# Nanobody variants against Golgi-associated plant pathogenesis-related protein 1

The target is Golgi-associated plant pathogenesis-related protein 1: MSLDSAAFCQQILEAHNRLRQQHGSPALTMSSDLSEQAQHWAEKLAARRHLAYCELPGIGENITFFPIWIDGEKVVEHWYSENMKYEYDTPGWQAGTNYFTQIVWKTTEEIGVGRAFVLPDTTDGNADMTTHAGNLNEQVVVAFYRPAGNNNRVGQFAANVHKPTNVNSIGQE

The starting nanobody, numbered sequentially rather than by an antibody scheme: QLQLVESGGGLVQAGGSMRLSCAASRNFGIRSMGWHRQAPGKQRELVAKIVLEYPGYSDSVKGRFTISRDNTKNTVYLQMNSLKVEDTAVYYCAAELEDSFPNYWGQGTQVTVSS

Co-folded model of the target and the binder:
Amino acid sequence: MSLDSAAFCQQILEAHNRLRQQHGSPALTMSSDLSEQAQHWAEKLAARRHLAYCELPGIGENITFFPIWIDGEKVVEHWYSENMKYEYDTPGWQAGTNYFTQIVWKTTEEIGVGRAFVLPDTTDGNADMTTHAGNLNEQVVVAFYRPAGNNNRVGQFAANVHKPTNVNSIGQE
Amino acid sequence: QLQLVESGGGLVQAGGSMRLSCAASRNFGIRSMGWHRQAPGKQRELVAKIVLEYPGYSDSVKGRFTISRDNTKNTVYLQMNSLKVEDTAVYYCAAELEDSFPNYWGQGTQVTVSS
């Protein structure tokens, strides 16, 4: 059973806000205009079948192609998993952590979400994806953030990316 | 540049098992690895693929084949059980990089399933 777009977007928002709370960041609100832009970009990416960033001024972006059955909570878990690479004692841009730092970026206020299904293609030399397999189909998920995170000016990562309070869901430490 | 080296092919009786391996020359920037096959006179077809951490299978092999990945060795494996004569083909390892759609291909390994 495929998850409809509203439920998918709600899963993404809730997962962000659960993680943001753990990192001392205020909750995001879903923005309809950012979601419209994210949806438009997702449709373009699905058609071209490879990743590109939209690069809208002042807008942060997390974008990944996933297997079609991945739900919104797992999307956010995938992006957040980069947290294990981030060194808080040397704050700043760190390779392979930008999806995580955007999720928890303290001054980001709004998120917009779009997704598109990558249509089946004929067999070719690249991936030769067949649609008959079902679980080999993909979706592209686009999250836009406003104001953008990942500002590499001095002090910005330290101010916006804080250690989690506790890995448990109940605040004990 | 990425290089892929397959191993493990050969002759097997129908109903038997075989394991293919594919080693990649680097361990970073690879979004997916998988296996395609081409029987004589037929088009190459996708058999199994791992995208990120998620395996997927064509319907013709689902339940019989298992794909797995060892990121410490940058190697993907295809365990093939309950082999059928129809599985006879050259099996090719393929990989996609994170920022590129062109597959990199191995040279192929022959799998022959005799009745």

All structures and binding outcomes here come from computation, not from measurement.

## Y54D

Replacing the nanobody's Y54, in CDR2, with aspartate gives a variant that ranks worse than the starting design. The tyrosine ring lies against target residues P67, W69 and I70, whereas the aspartate variant has no reliably predicted pose. A short, charged side chain is probably a poor match for this hydrophobic patch.

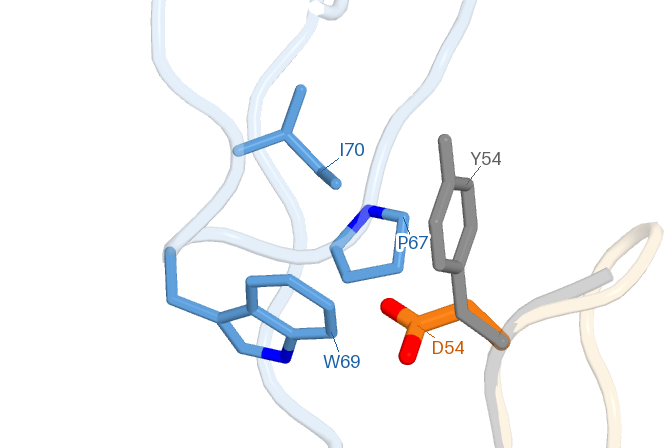
Y54D laid onto the earlier pose, with the old side chain in gray, the new one in orange, and target residues P67, W69 and I70 in blue. These views use one predicted model apiece and draw its polar contacts as dashes; only those that persist from model to model count as bonds in the text.

## P55Q/N103Q

The paired substitutions P55Q in CDR2 and N103Q in CDR3 rank worse. In the parent sequence, P55 has no consistent contact with the target, and N103 only grazes the target's N126. The variant cannot be placed with confidence. Losing proline may loosen CDR2, but these sparse contacts do not explain the result or single out either substitution.

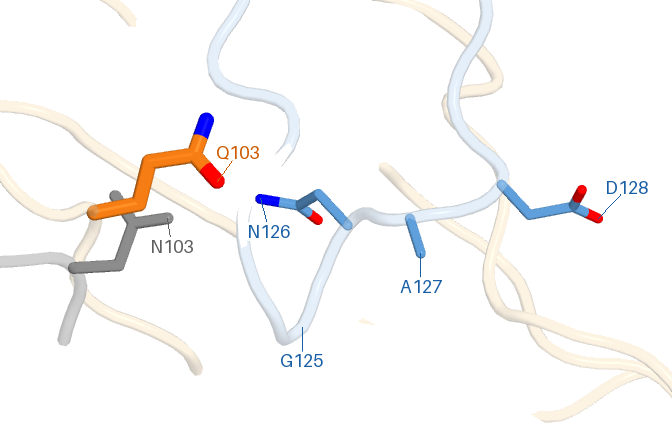
N103Q beside target residues G125, N126, A127 and D128.

## R31Y

With R31Y in CDR1, the design ranks far worse. The arginine forms a salt bridge with the target's E138, and with tyrosine in its place no dependable pose emerges. Tyrosine offers bulk and a hydroxyl group but no positive charge, which is likely what this acidic partner needs.

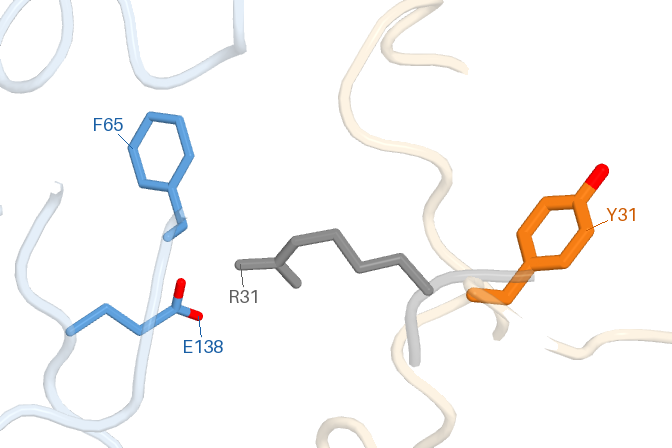
R31Y laid onto the earlier pose, with target residues F65 and E138.

## Y54W

Tryptophan in place of Y54 ranks better. It keeps the tyrosine's contacts with target residues P67, W69 and I70 and also reaches F66 and H78. The larger indole ring appears to cover more of this mostly nonpolar surface, shielding it from water. Y54W becomes part of the parent sequence.

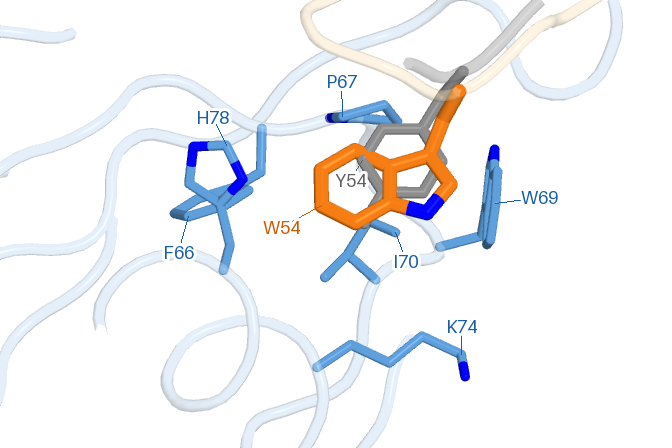
Y54W among target residues F66, P67, W69, I70, K74 and H78.

## S58A

S58A, in CDR2, ranks about the same as the parent sequence. Serine and alanine both just brush the target's L136, so the serine hydroxyl seems to add little at the interface. The substitution is not carried forward.

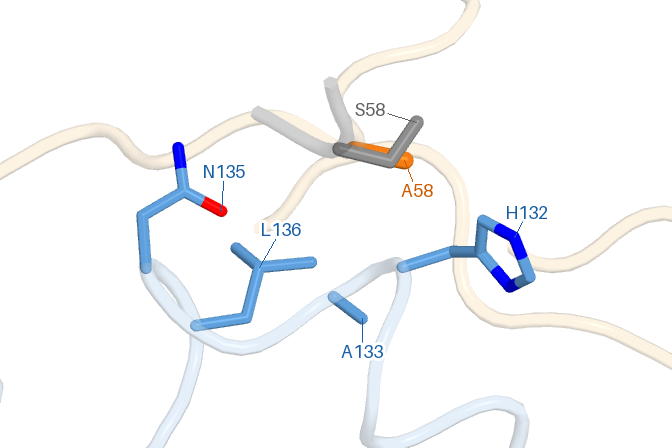
S58A near target residues H132, A133, N135 and L136.

## W54S

Changing W54 to serine makes the design rank far worse. Tryptophan spreads across target residues F66, P67, W69, I70 and H78, while the serine variant finds no convincing position on the target. A small polar side chain presumably leaves that surface uncovered and removes an anchor for CDR2.

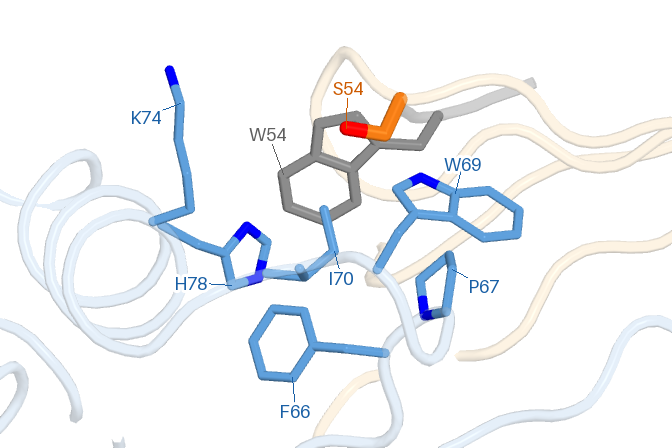
W54S with target residues F66, P67, W69, I70, K74 and H78.

## Y57E

The CDR2 substitution Y57E ranks better and joins Y54W in the parent sequence. Y57 has a backbone hydrogen bond to the target's N135, whereas E57 only skims L136. Trading a hydrogen bond for a glancing contact does not explain the gain. One possibility is that this lightly engaged position suits a well-solvated side chain more than an aromatic ring.

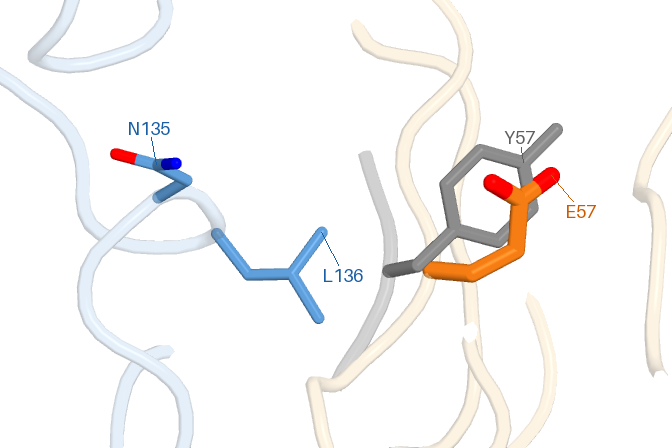
Y57E next to target residues N135 and L136.

## S32Y/E57W

Combining S32Y in CDR1 with E57W in CDR2 ranks worse. S32 has no lasting contact with the target, and Y32 only just reaches its E138. W57 lightly touches target residues N135 and L136, little more than the glutamate's brush with L136.

The pose shifts, and the nanobody's E96 no longer sits near the like-charged target residue E138. Any relief from that repulsion is apparently outweighed, perhaps because the new rings add bulk without fitting snugly. Their separate effects are unknown.

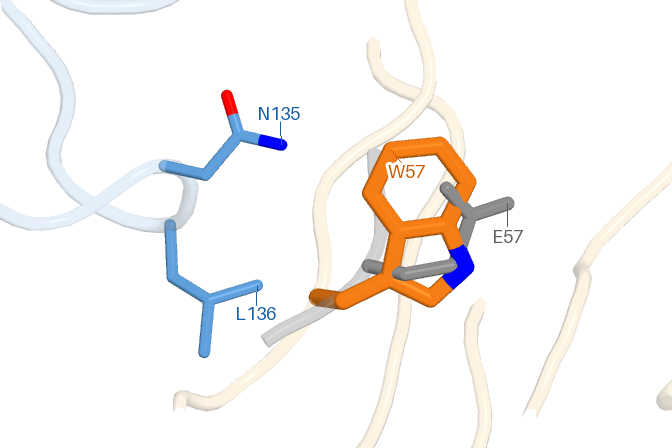
E57W alongside target residues N135 and L136.

## F101L/P102R

A variant with F101L/P102R in CDR3 ranks better. F101 rests against target residues R49 and H50. L101 instead nestles against R49, F65 and V118, and its backbone hydrogen-bonds to that of R49. Neither proline nor arginine at 102 holds a steady contact with the target.

Hydrogen bonds also appear from the nanobody's R31 to the backbone of target F65, and between the backbones of nanobody D99 and target L51. Leucine may fit more closely, or removing proline may free the loop to align with the target. The credit belongs to the pair, and both are carried forward.

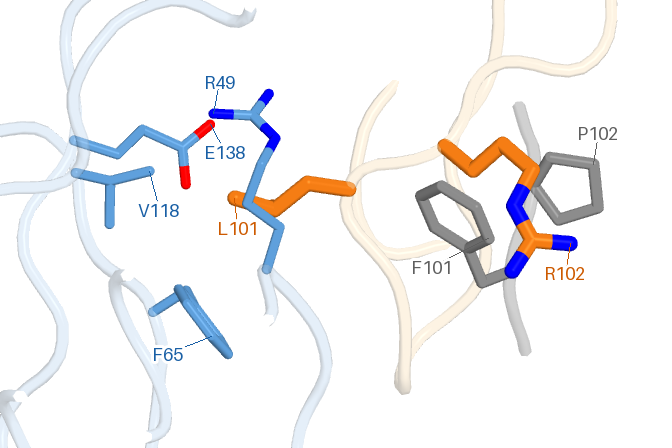
F101L/P102R, with the old binder laid onto the new pose and target residues R49, F65, V118 and E138 drawn.

## V51L

Lengthening the nanobody's V51 to leucine, in CDR2, ranks worse. Valine sits against target residues P67 and E138, and leucine adds F66. However, the nanobody's R31, D99 and L101 lose their hydrogen bonds to the target backbone at F65, L51 and R49, respectively. The extra bulk may nudge the other loops out of alignment, costing more than the local contact gains.

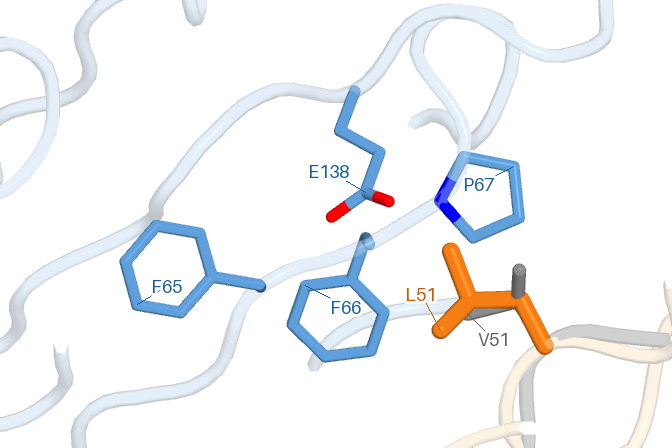
V51L with target residues F65, F66, P67 and E138.

## S100H

S100H in CDR3 ranks worse than the parent sequence. Serine makes only light contact with target residues R49 and H50, while histidine presses against H50. Next door, the nanobody's L101 loses its contact with target V118. This suggests that accommodating the histidine partly unseats a more useful neighbor.

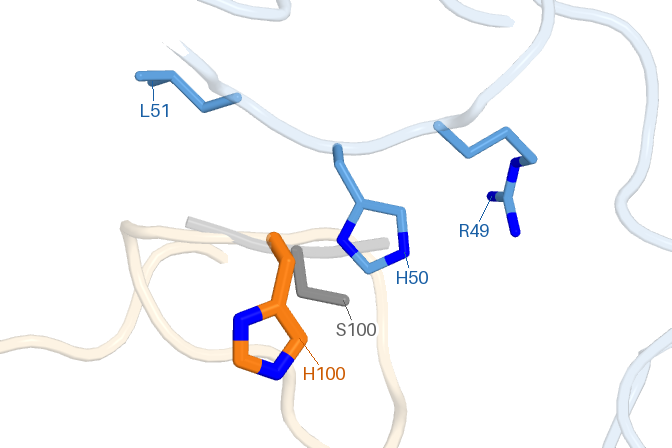
S100H beside target residues R49, H50 and L51.

## R31G

With glycine replacing R31, the variant ranks far worse. Arginine supplies both a salt bridge to the target's E138 and a hydrogen bond to the backbone of its F65, and glycine maintains no contact at all. Together with R31Y, this points to a need for arginine's charge and hydrogen-bonding reach, which neither a ring nor a flexible backbone replaces.

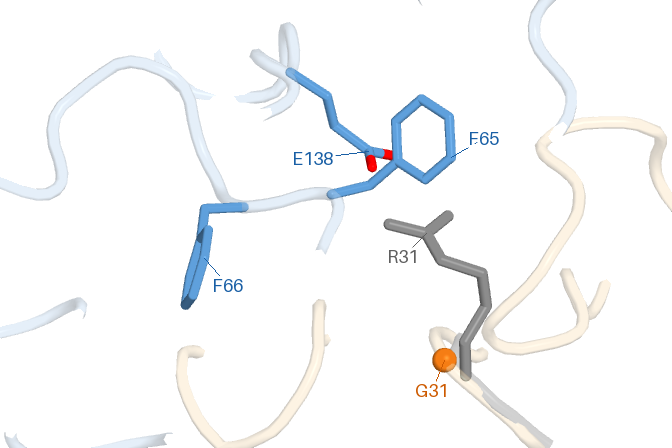
R31G near target residues F65, F66 and E138.

## L101T

Threonine in place of L101 ranks far worse. Leucine's contacts with target residues R49, F65 and V118, including the backbone bond to R49, give way to a contact with H50. The nanobody's R31 and D99 also lose their hydrogen bonds to the target backbone.

Threonine is shorter, more polar and branched nearer the backbone, so it probably cannot fill the same space. R102 is still present, so it is not enough to hold this arrangement without the leucine.

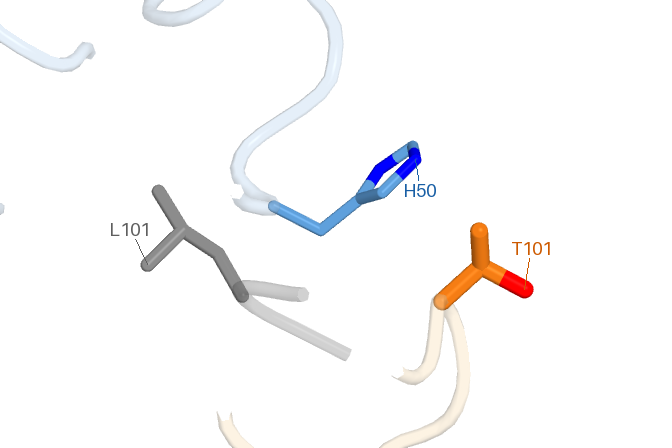
L101T and target residue H50, with the old binder laid onto the new pose.

## W54Y

Returning W54 to tyrosine ranks worse. The smaller ring still meets target residues P67, W69 and I70 but gives up F66 and H78. This mirrors Y54W and suggests that tryptophan's wider coverage still matters after the substitutions at 57, 101 and 102.

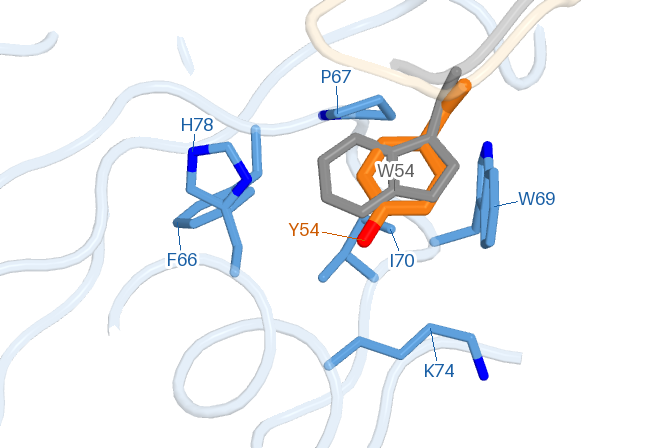
W54Y among target residues F66, P67, W69, I70, K74 and H78.

## W54I/D99W

Pairing W54I in CDR2 with D99W in CDR3 ranks far worse. Of W54's target partners, isoleucine retains only W69 and I70. W99 keeps the aspartate's backbone bond with target L51, adds a backbone hydrogen bond to H50, and leans on the target's L51 and Y53.

The pose moves. The nanobody's R31 settles against target F65 and its E57 gains a backbone hydrogen bond to N135, while its V51 leaves target E138 and its E53 loses a hydrogen bond to H78. Reduced coverage at 54 would fit the other variants there, but D99W may also contribute.

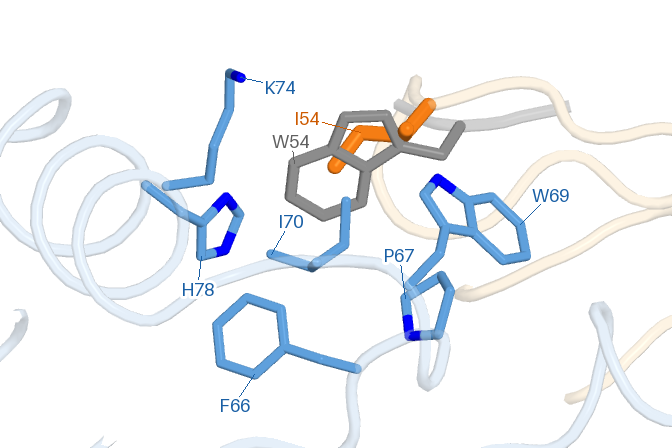
W54I with target residues F66, P67, W69, I70, K74 and H78.

## L52K

The CDR2 variant L52K ranks far worse. Leucine lies against target residues F66 and H78, and lysine keeps only H78. Although the nanobody's R31 gains packing against target F65, its V51 loses contact with E138 and its E53 no longer hydrogen-bonds to H78. A charged side chain is probably costly to bury beside the target's F66 ring.

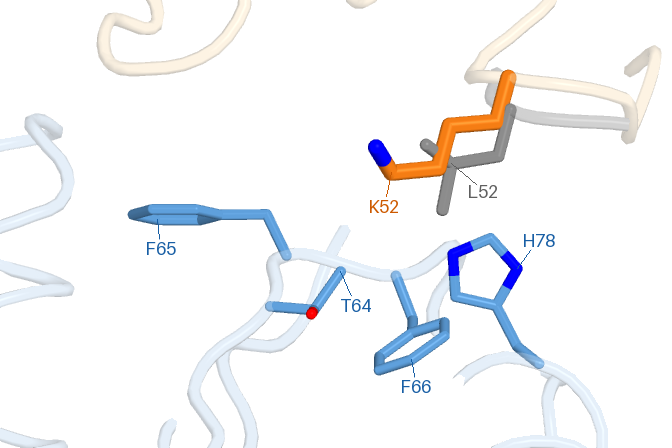
L52K next to target residues T64, F65, F66 and H78.

## K49N

Swapping the nanobody's K49 for asparagine, in CDR2, ranks worse. Lysine forms a salt bridge with target E138, whereas asparagine hydrogen-bonds to target N135. The pose changes, bringing the nanobody's R31 against target F65 and taking its V51 off E138. A neutral hydrogen bond seems an inadequate replacement for the charge pair.

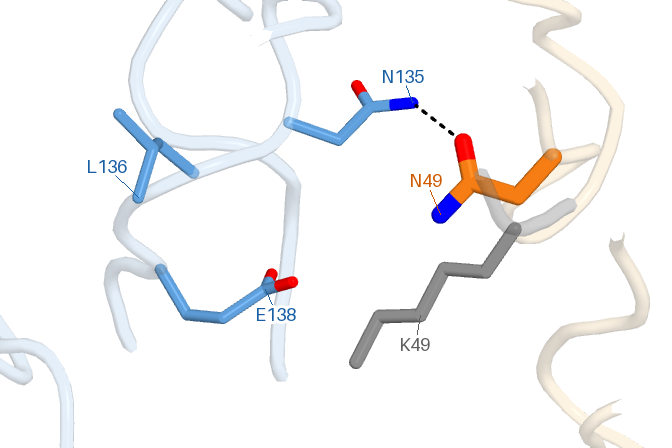
K49N near target residues N135, L136 and E138.

## The final design: Y54W/Y57E/F101L/P102R

The best design in the series carries Y54W/Y57E/F101L/P102R. It ranks far better than the starting nanobody, and its interface is predicted with confidence.

Its sequence is: QLQLVESGGGLVQAGGSMRLSCAASRNFGIRSMGWHRQAPGKQRELVAKIVLEWPGESDSVKGRFTISRDNTKNTVYLQMNSLKVEDTAVYYCAAELEDSLRNYWGQGTQVTVSS

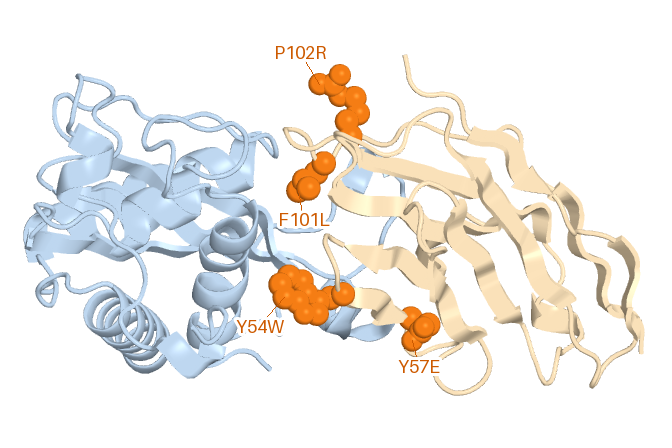
The whole final complex, with the target in pale blue, the nanobody in pale orange, and side chains that differ from the start as orange spheres.

## What this target wants from a binder

The predictions favor broad hydrophobic coverage of target residues F66, P67, W69, I70 and H78. Tryptophan is the best of the residues tried at nanobody position 54, supported by leucine at 52 and a compact valine at 51. The nanobody's E53 hydrogen-bonds to target H78 and its framework L46 rests on target L136, though no variant tests either position.

Around the target's E138, the predictions favor long, positively charged side chains: arginine at nanobody position 31 and lysine at 49. These may also offset the nanobody's nearby E96.

In CDR3, they favor leucine at 101, introduced together with arginine at 102. The leucine fits against target residues R49, F65 and V118, while the loop pairs its backbone with the target's R49 and L51. At the lightly engaged nanobody position 57, glutamate is preferred to tyrosine, for reasons the contacts leave unclear.

The predictions argue against smaller side chains at 54, lysine at 52, threonine at 101, and removing the positive charge at 31 or 49. They also discourage extra bulk at 51 or 100, where a new local contact comes at the expense of others across the interface.